The target is the UPF0173 metal-dependent hydrolase Caur_2542 from Chloroflexus aurantiacus.

Target sequence: MATLGRNVTITLIGHGTFHLTTPEGRNILIDAWVDGNPVCPEPWKARVRENLAAIFVTHGHFDHIADLVDLARETGATVVCQYDMVPYLEGEGIPAAQLVGFNKGGTVTVADVRATMTTAHHSSTIYENGQIINLGTAAGYVLRFSNGFTVYHTGDTCVTMDMQIIGELYRPDLVILPIGDHFTMDPRQAAYALKLIGAKYAIPEHYGTFPILTGTPEALIEHCREFGVTTEVIALKPGESVS

Starting antibody Fv, with its heavy and light chains each numbered sequentially: VH: EVQLVQSGAEVKKPGESLRISCKGSGYSFTSYYMHWVRQAPGQGLEWMGGINPSGGSTGYNQKFQGRVTISADKSISTAYLQWSSLKASDTAMYYCARLGYDFRGWFYFDYWGQGTLVTVSS VL: AIQLTQSPSSLSASVGDRVTITCSATQSVKWMHWYLQKPGQSPQLLIYLGSNRASGVPDRFSGSGSGTDFTLKISRVEAEDVGVYYCMQAFRYPYTFGQGTKVEIK

Computed backbone of the complex, before any changes:
């Protein structure tokens, strides 16, 4: 088990949902698929709700927002999302005072985290009452903590040259990125993304939860060798933490 | 054409072990979860649990946790439901059901096996 | 666990009647699914993700609703529609079914 040594704890809840404890002891969630998530450990269903300060939302697919409204209402957490999701989420019952909507390239501060929204190349829709509802474009986040530790969560995406720009501007210490294939990058594409970004650590996500998501951390590591990428891959199991 | 074919009816005594099977054909077996649903005589449907046949991970209804084991052999496209020690209360019809998905959403049983009647009596 | 309560628990209809079955959930779900179990048969999917008819299901079957309250309607019942109808949610673990609605055709 790798050690970050930076007073940030990162836990894979399952699939694409992550829990982070910041250097100042604040709890945040990235995405919100918990209660119906087939790989989420039972103890973490209660624990994600404890003292939750914020939920950062990458996009509107159900495997990322299924529990968002319930969690936000139950916890009072601030929901940080792409601007065009705000009217939808308010209509679903999240109080307007809890919603912070912004867009690609902007930066907001929530809890002790400075969050810059990045591009991601993915759809962002939900199917509800026989209709497809457009929730804007998918997003990633650069999260800068009070002690300077920086996490880049790519969101669901293909590999893109924007990742090189993000790497150069923000120099993230750790990247969270999908490797599952089919709906997102496969492991080879993700290894190339790590080459573009240049982070010290990577945590793969969005694999194995659905049978069609066949990418593996082992394949990612193999392709990192192929491209000469020295990023250390930290493959968390659901419920596992690194700190 | 998707088909789920289950093993035949079983008559057992309390304390005996049993494994019943469900063979999937007409689709990529490892691309869908397989689930088990029971129906006690004259009663409704009750979800028991399921398996991702690609990696073998399982999830159970807490009521059945530790009572049954769900497994799969992807080389022969077959899922299994297994008891180490049957009780009379295990008398029921057992269905396998494939967990469907599409772009609109997830988690509905789109195809069902024909059922396996398990009778447990002294 | 999310409990699903169907109403009515049973009914008797004549061919051509309109039948309405409701399903009430103890917590909000995104979609309801509906199954028919004909006498002596396995359950079969009728309606999935709220309002989509499964392949081969006649258009006399329709589903509607949101949140906690969902409805299955049969606009003109036929003799072949006899059986037990179940609503089902797979939005949260554990997956649950309604207790069933028995439909008899007289």

All structures and binding changes described here are computational predictions, not experimental observations.

## Trial 1

Is binding to the target preserved in the light Lys30Leu variant?

Result: No, predicted binding is reduced. In the starting design, our first baseline, light Lys30 of CDR-L1 rests against target Phe62. Leucine might seem a natural partner for that ring, but the variant cannot be placed reliably on the target. The lysine may offer something through its length or charge that leucine cannot, and it stays.

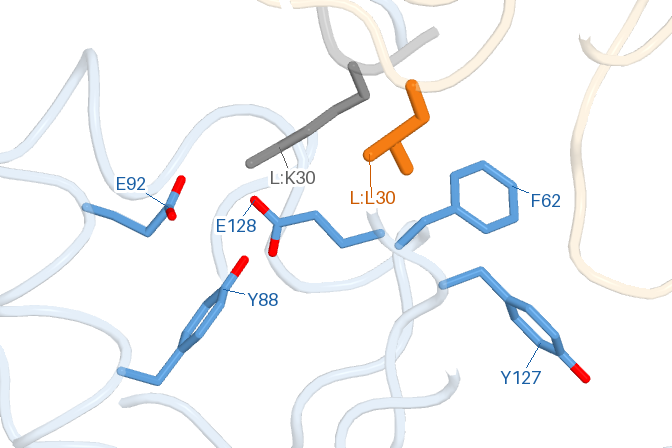
Light Lys30Leu is shown with target Phe62, Tyr127 and Glu128, with the old side chain gray, the new one orange and target residues blue. The close-ups each come from a single predicted structure, whose polar contacts are dashed; only those that persist from model to model count as bonds in the text.

## Trial 2

How do heavy Ser31Trp and light Arg92Lys rate as a joint modification?

Result: Most likely neutral for predicted binding. In CDR-H1, heavy Trp31 reaches target Ile212, whereas serine only grazes target Pro211. In CDR-L3, light Lys92 keeps arginine's salt bridges to target Asp35, Asp67 and Asp70, but lies near the positive target Arg49. Added hydrophobic contact and charge repulsion may cancel. Neither mutation is kept.

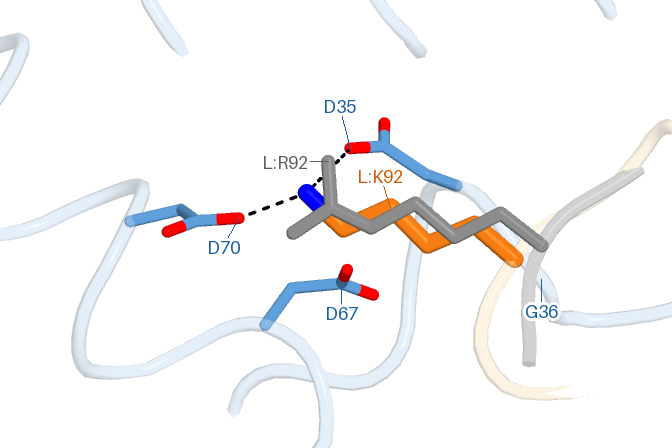
Light Arg92Lys is shown with target Asp35, Gly36, Asp67 and Asp70.

## Trial 3

Would a variant with heavy Phe103Trp and heavy Trp106Pro bind better or worse than the baseline?

Result: Better, by prediction. Both sites lie in CDR-H3. Heavy Phe103 only brushes target Ile132, while the larger tryptophan lies against both it and target Tyr127. Heavy Pro106 meets target Phe62 in place of target Phe210, which heavy Tyr101 now contacts. Light Phe91 also gains a hydrogen bond between its backbone and that of target Gly36. Proline may stiffen the loop in a useful shape, but the two effects are not separated. Both mutations enter the baseline.

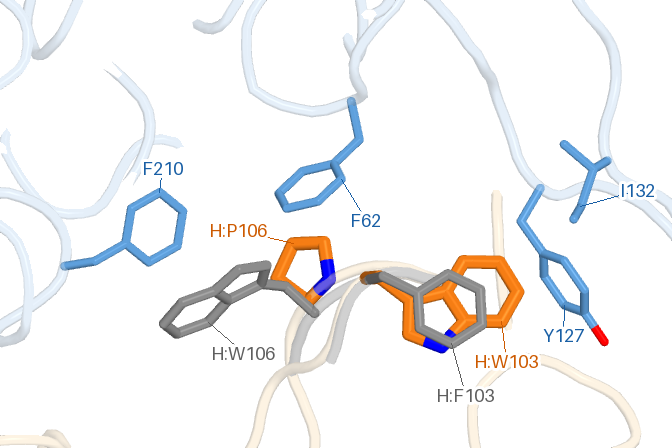
Heavy Trp106Pro and Phe103Trp are shown with target Phe62, Tyr127, Ile132 and Phe210.

## Trial 4

Does combining heavy Trp103Phe, heavy Pro106Val and light Phe91Trp improve binding, or is it a liability?

Result: It is a large predicted liability. In the baseline, heavy Trp103 contacts target Tyr127 and Ile132, heavy Pro106 contacts target Phe62, and light Phe91 bonds to the backbone of target Gly36. The variant yields no dependable complex, so its contacts cannot identify the cause. The baseline stands.

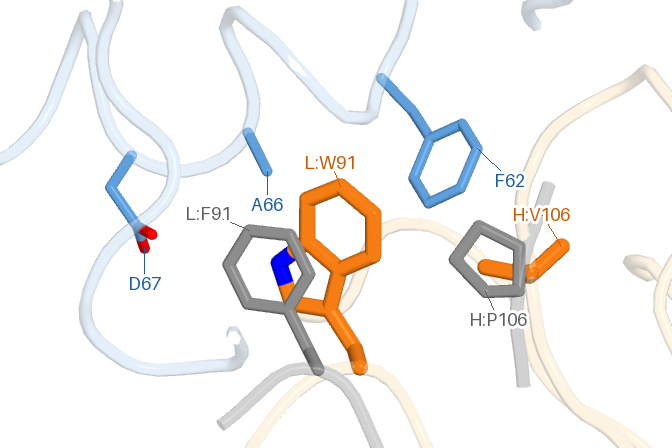
Light Phe91Trp and heavy Pro106Val are shown with target Phe62, Ala66 and Asp67.

## Trial 5

Is it true that light Ser28Lys with light Phe91Trp would leave binding unaffected?

Result: No, binding is expected to rise. Light Ser28 has no stable partner, whereas lysine extends from CDR-L1 to form a salt bridge with Asp70 on a target helix. Light Trp91 trades the backbone hydrogen bond for broad contact with target Asp35, Gly36, Ala66 and Asp67. Charge pairing and the larger ring may both help, although light Arg92 now sits near the like-charged target Lys45. Both mutations are carried forward.

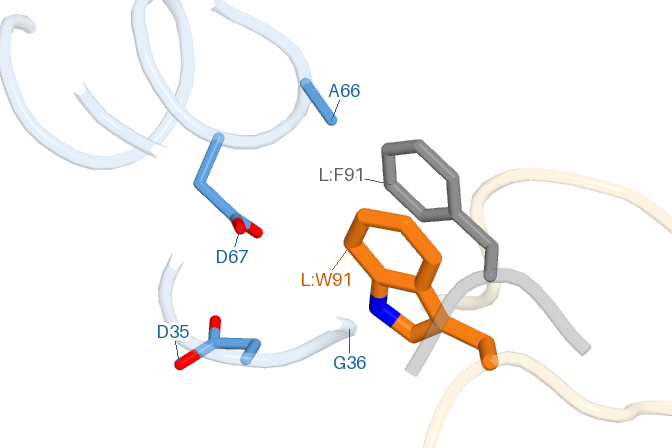
Light Phe91Trp is shown with target Asp35, Gly36, Ala66 and Asp67.

## Trial 6

Is binding preserved with heavy Ser31Gln and heavy Phe107Ile?

Result: No, predicted binding is greatly reduced. In the baseline, heavy Ser31 touches target Ile212, and heavy Phe107 of CDR-H3 sits against target Pro38 and Phe210. A branched isoleucine may fit those rings less well than a flat aromatic does, but the variant's placement is uncertain and the glutamine could also be responsible. Both mutations are dropped.

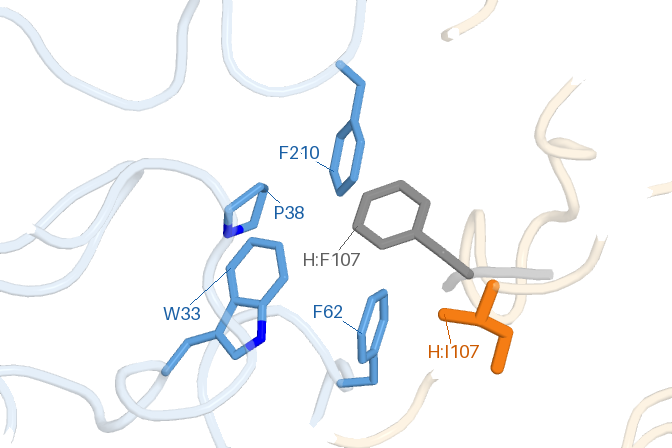
Heavy Phe107Ile is shown with target Trp33, Pro38, Phe62 and Phe210.

## Trial 7

How does the combination of heavy Trp103Phe, heavy Pro106Ala and light Lys28Ser rate?

Result: Most likely very harmful to modelled binding. Heavy Ala106 loses proline's contacts with target Trp33 and Phe62, and light Ser28 loses the salt bridge to target Asp70. The antibody shifts, taking heavy residue 103 from target Tyr127 and Ile132 to target Phe183 and Phe210. Both nonpolar contact and charge pairing suffer, so no single mutation can be blamed. The baseline is unchanged.

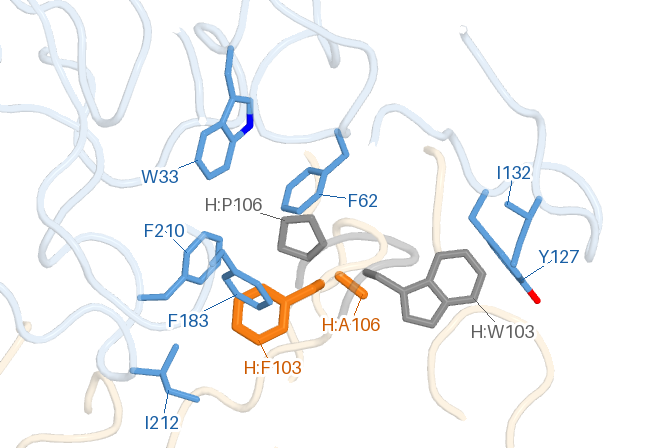
Heavy Trp103Phe and Pro106Ala are shown with target Trp33, Phe62, Tyr127, Ile132, Phe183 and Phe210.

## Trial 8

Would a variant with heavy Ser31Asp, heavy Trp103Phe and light Lys30Ser bind better or worse than the baseline?

Result: Far worse, by prediction. Heavy Asp31 keeps serine's contact with target Ile212, while heavy Phe103 holds target Tyr127 but loses target Ile132. Light Ser30 gives up lysine's faint contact with target Ala66, and light Trp91 comes away from target Asp35 and Gly36. Contact thus thins on both chains, and none of the mutations is kept.

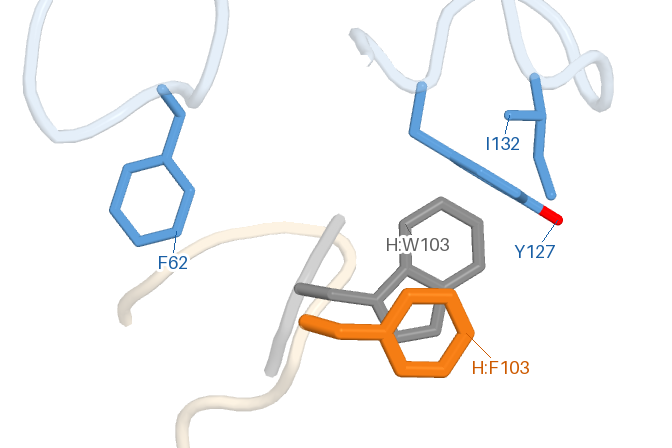
Heavy Trp103Phe is shown with target Phe62, Tyr127 and Ile132.

## Trial 9

Does heavy Ser31Asp with heavy Trp103Phe improve binding, or is it a liability?

Result: It slightly improves predicted binding. Heavy residue 31 still meets target Ile212, and heavy residue 103 still meets target Tyr127 and Ile132, so the contacts do not explain the gain. Both mutations join the baseline.

This variant differs from that of trial 8 only in retaining light Lys30, which ties that large loss to light Lys30Ser. The lysine may help seat the neighboring light-chain loops.

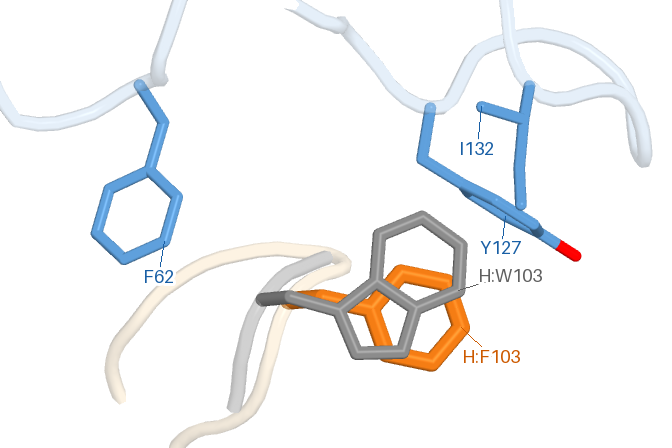
Heavy Trp103Phe is shown with target Phe62, Tyr127 and Ile132.

## Trial 10

Is it true that heavy Ser54Lys with light Lys28Ser would leave binding unaffected?

Result: No, computed binding drops sharply. Heavy Ser54 in CDR-H2 only skims target Pro211 and Thr214, while light Lys28 pairs with target Asp70. No trustworthy arrangement emerges for the variant. Losing the salt bridge is a plausible cause, consistent with trial 7, though the new heavy-chain lysine may contribute. The baseline stays.

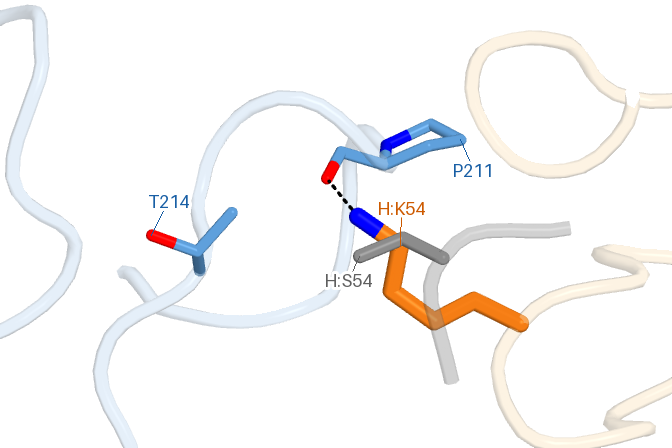
Heavy Ser54Lys is shown with target Pro211 and Thr214.

## Trial 11

Is binding preserved with heavy Ser54Arg, heavy Arg98Lys and light Lys30Ser?

Result: No, it is predicted to fall. Heavy Arg54 turns a marginal touch into contact with target Thr214 and a hydrogen bond to the backbone of target Pro211. Heavy residue 98 has no lasting target contact in either form. Meanwhile, light Ser30 loses target Ala66, light Trp91 loses target Asp35, and heavy Phe103 and Phe107 lose target Tyr127 and Pro38, respectively. Trials 8 and 9 make light Lys30Ser the leading suspect. All three mutations are discarded.

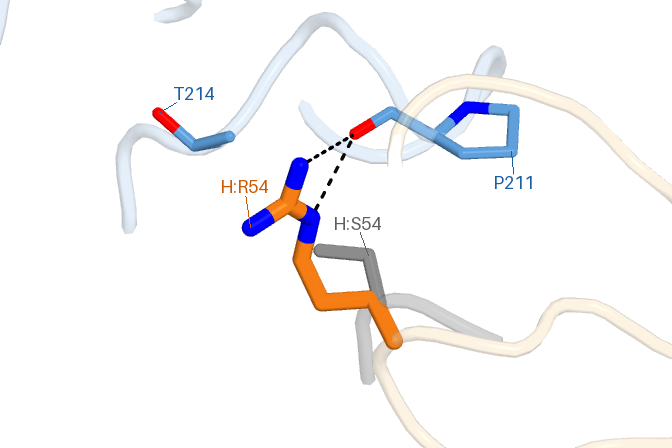
Heavy Ser54Arg is shown with target Pro211 and Thr214.

## Trial 12

How do light Lys28Ser, light Leu49Lys and light Gly50Val rate together?

Result: Very harmful, according to the prediction. Serine cannot keep light Lys28's salt bridge to target Asp70. Light Leu49 and Gly50 in CDR-L2 do not steadily engage the target, although added charge or bulk there could disturb nearby loops. With no reliable structure for the variant, these explanations remain open. The baseline is retained.

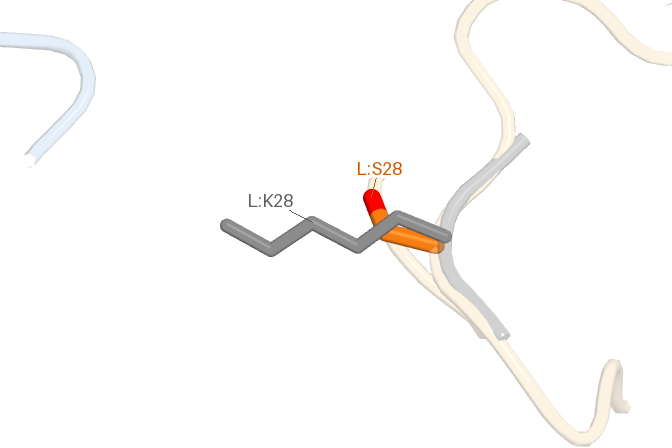
Light Lys28Ser is shown with the old binder laid onto the new pose and no target residue close enough to draw.

## Trial 13

Would a variant with heavy Ser54Tyr and heavy Gly55Ser bind better or worse than the baseline?

Result: It is expected to bind better. Heavy Tyr54 settles against target Thr214, which serine hardly reaches, while heavy residue 55 has no regular partner before or after. The ring may add useful surface against this target loop, or replacing the flexible glycine may steady CDR-H2. Both mutations are carried forward.

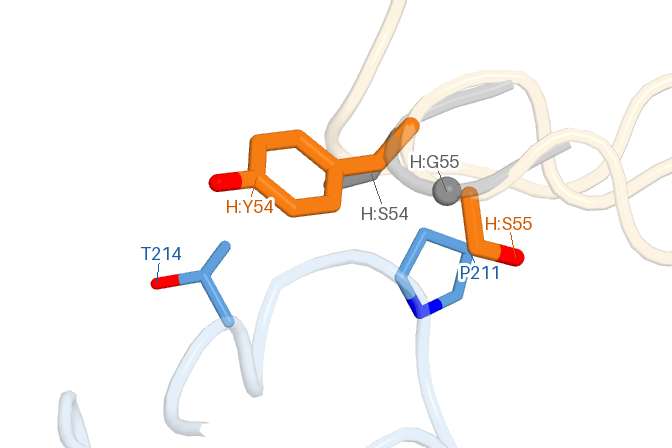
Heavy Ser54Tyr and Gly55Ser are shown with target Pro211 and Thr214.

## Trial 14

Do heavy Ser28Thr, heavy Ser57Asp and heavy Gly59Lys improve binding, or are they a liability?

Result: They slightly improve computed binding. None of these CDR-H1 and CDR-H2 positions holds a persistent target contact in either form, so direct interactions do not account for the gain. All three mutations enter the baseline.

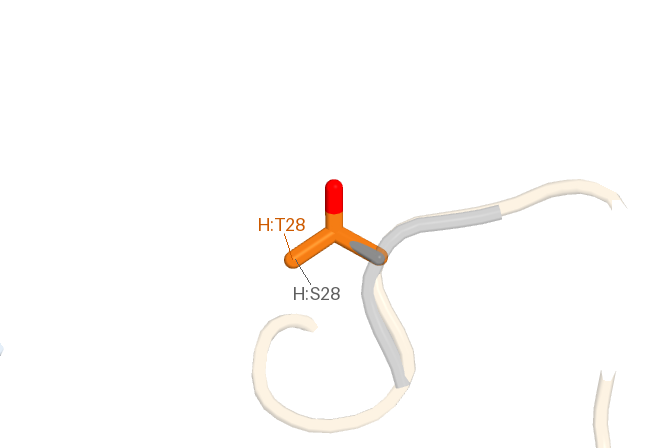
Heavy Ser28Thr is shown with no target residue near enough to draw.

## Trial 15

Is it true that light Ser55Thr would leave binding unaffected?

Result: Yes, predicted binding is essentially unaffected. Neither side chain engages the target from this CDR-L2 site, and threonine keeps the hydroxyl while adding only a methyl group. The baseline keeps its serine.

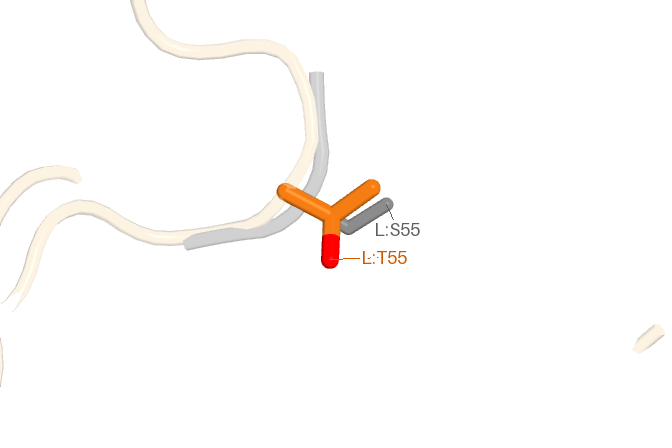
Light Ser55Thr is shown with no target residue near enough to draw.

## Trial 16

Is binding preserved with heavy Tyr54Asn and light Ser55Thr?

Result: Yes, modelled binding is essentially preserved. Heavy Asn54 only grazes target Pro211 and Thr214, giving up tyrosine's firmer contact with the latter, and light residue 55 still has no partner. Since the light mutation is neutral alone, the aromatic ring appears dispensable. The gain in trial 13 may therefore owe something to heavy Gly55Ser, or asparagine may simply serve as well as tyrosine. The baseline stands.

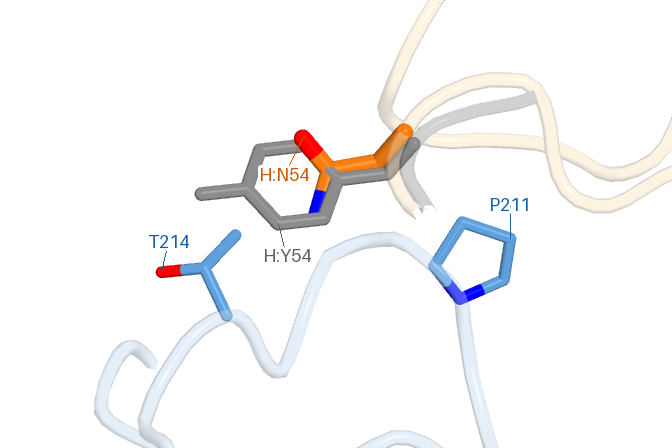
Heavy Tyr54Asn is shown with target Pro211 and Thr214.

## Trial 17

How do heavy Tyr101Ala and heavy Phe107Gly rate as a modification?

Result: Most likely harmful to predicted binding. Both CDR-H3 rings lie against target Phe210, and heavy Phe107 also meets target Pro38. Alanine and glycine keep none of these contacts. The antibody shifts, bringing heavy Tyr33 onto target Phe210 but breaking the salt bridge from light Lys28 to target Asp70. At least one of the removed rings probably helps hold the binder in position. Neither mutation is kept.

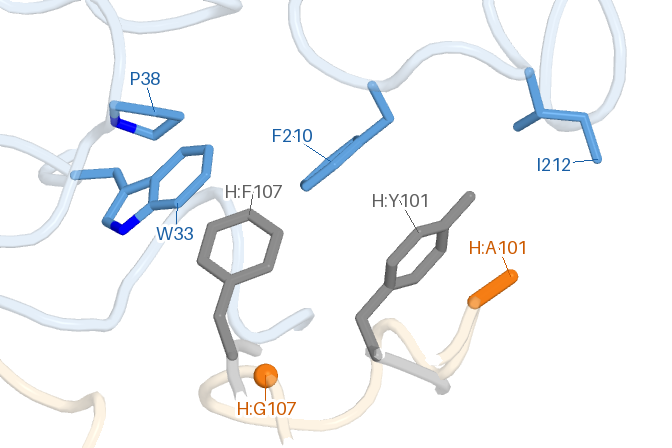
Heavy Phe107Gly and Tyr101Ala are shown with target Trp33, Pro38, Phe210 and Ile212.

## Trial 18

Would a variant with heavy Phe103Ile, light Lys30Leu and light Trp91Ile bind better or worse than the baseline?

Result: Far worse, by prediction. The binder moves, and heavy Ile103 meets target Phe183 instead of target Tyr127 and Ile132. Light Leu30 lacks lysine's hydrogen bond to the backbone of target Ala66 and only brushes target Ile126 and Glu128. Light Ile91 reduces tryptophan's broad footprint to a faint touch on target Gly36. Hydrophobicity alone seems a poor substitute for flat rings and a charged amine, though the individual effects are unresolved. The baseline stays.

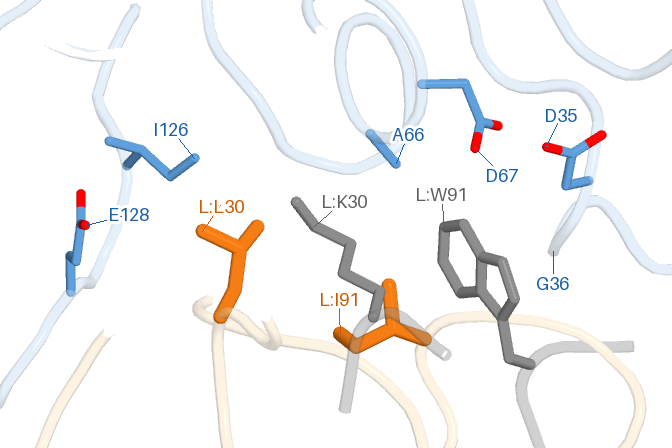
Light Trp91Ile and Lys30Leu are shown with target Asp35, Gly36, Ala66, Asp67, Ile126 and Glu128.

## The final design

The best design is the baseline set in trial 14, which is predicted to bind far better than the start and has a confidently modelled interface. Its heavy chain carries Ser28Thr, Ser31Asp, Ser54Tyr, Gly55Ser, Ser57Asp, Gly59Lys and Trp106Pro, with position 103 back at its original phenylalanine. Its light chain carries Ser28Lys and Phe91Trp.

Final sequence: VH: EVQLVQSGAEVKKPGESLRISCKGSGYTFTDYYMHWVRQAPGQGLEWMGGINPYSGDTKYNQKFQGRVTISADKSISTAYLQWSSLKASDTAMYYCARLGYDFRGPFYFDYWGQGTLVTVSS VL: AIQLTQSPSSLSASVGDRVTITCSATQKVKWMHWYLQKPGQSPQLLIYLGSNRASGVPDRFSGSGSGTDFTLKISRVEAEDVGVYYCMQAWRYPYTFGQGTKVEIK

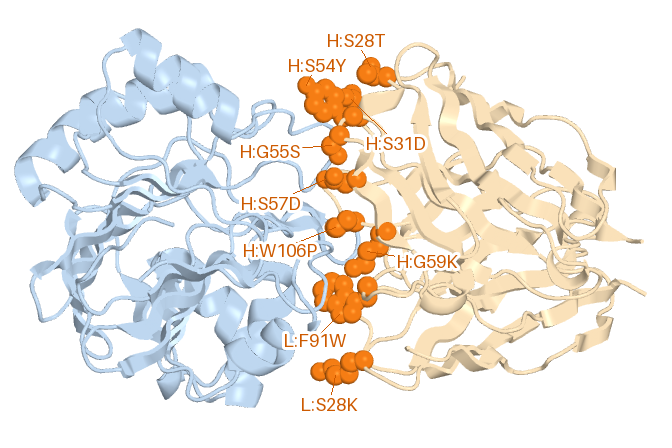
The whole final complex is shown with the target pale blue, the binder pale orange and the side chains that differ from the start as orange spheres.

## What this target wants

On the heavy chain, the predictions favor rings against the target's nonpolar surface. Heavy Tyr101 and Phe107 cover target Phe210, phenylalanine or tryptophan at heavy 103 meets target Tyr127 and Ile132, and heavy Pro106 sits on target Phe62. Heavy Tyr33 and Asn52 also contact the target loop around Pro211, though neither is varied here.

On the light chain, the predictions favor positive charge and a broad aromatic near the target's acidic patch. Light Lys28 pairs with target Asp70, light Lys30 bonds to the backbone of target Ala66, and light Trp91 spans target Asp35, Gly36, Ala66 and Asp67. Light Arg92 finishes paired with target Glu42, and lysine appears tolerated there in the starting design.

The clearest thing to avoid is replacing light Lys30, since leucine and serine each lower predicted binding. Variants that remove light Lys28, heavy Pro106 or the interface aromatics at heavy 101, 103 and 107 and light 91 also fare poorly, although that evidence comes from combined mutations. Heavy 31, heavy 54 and light 55 appear to leave more room for variation.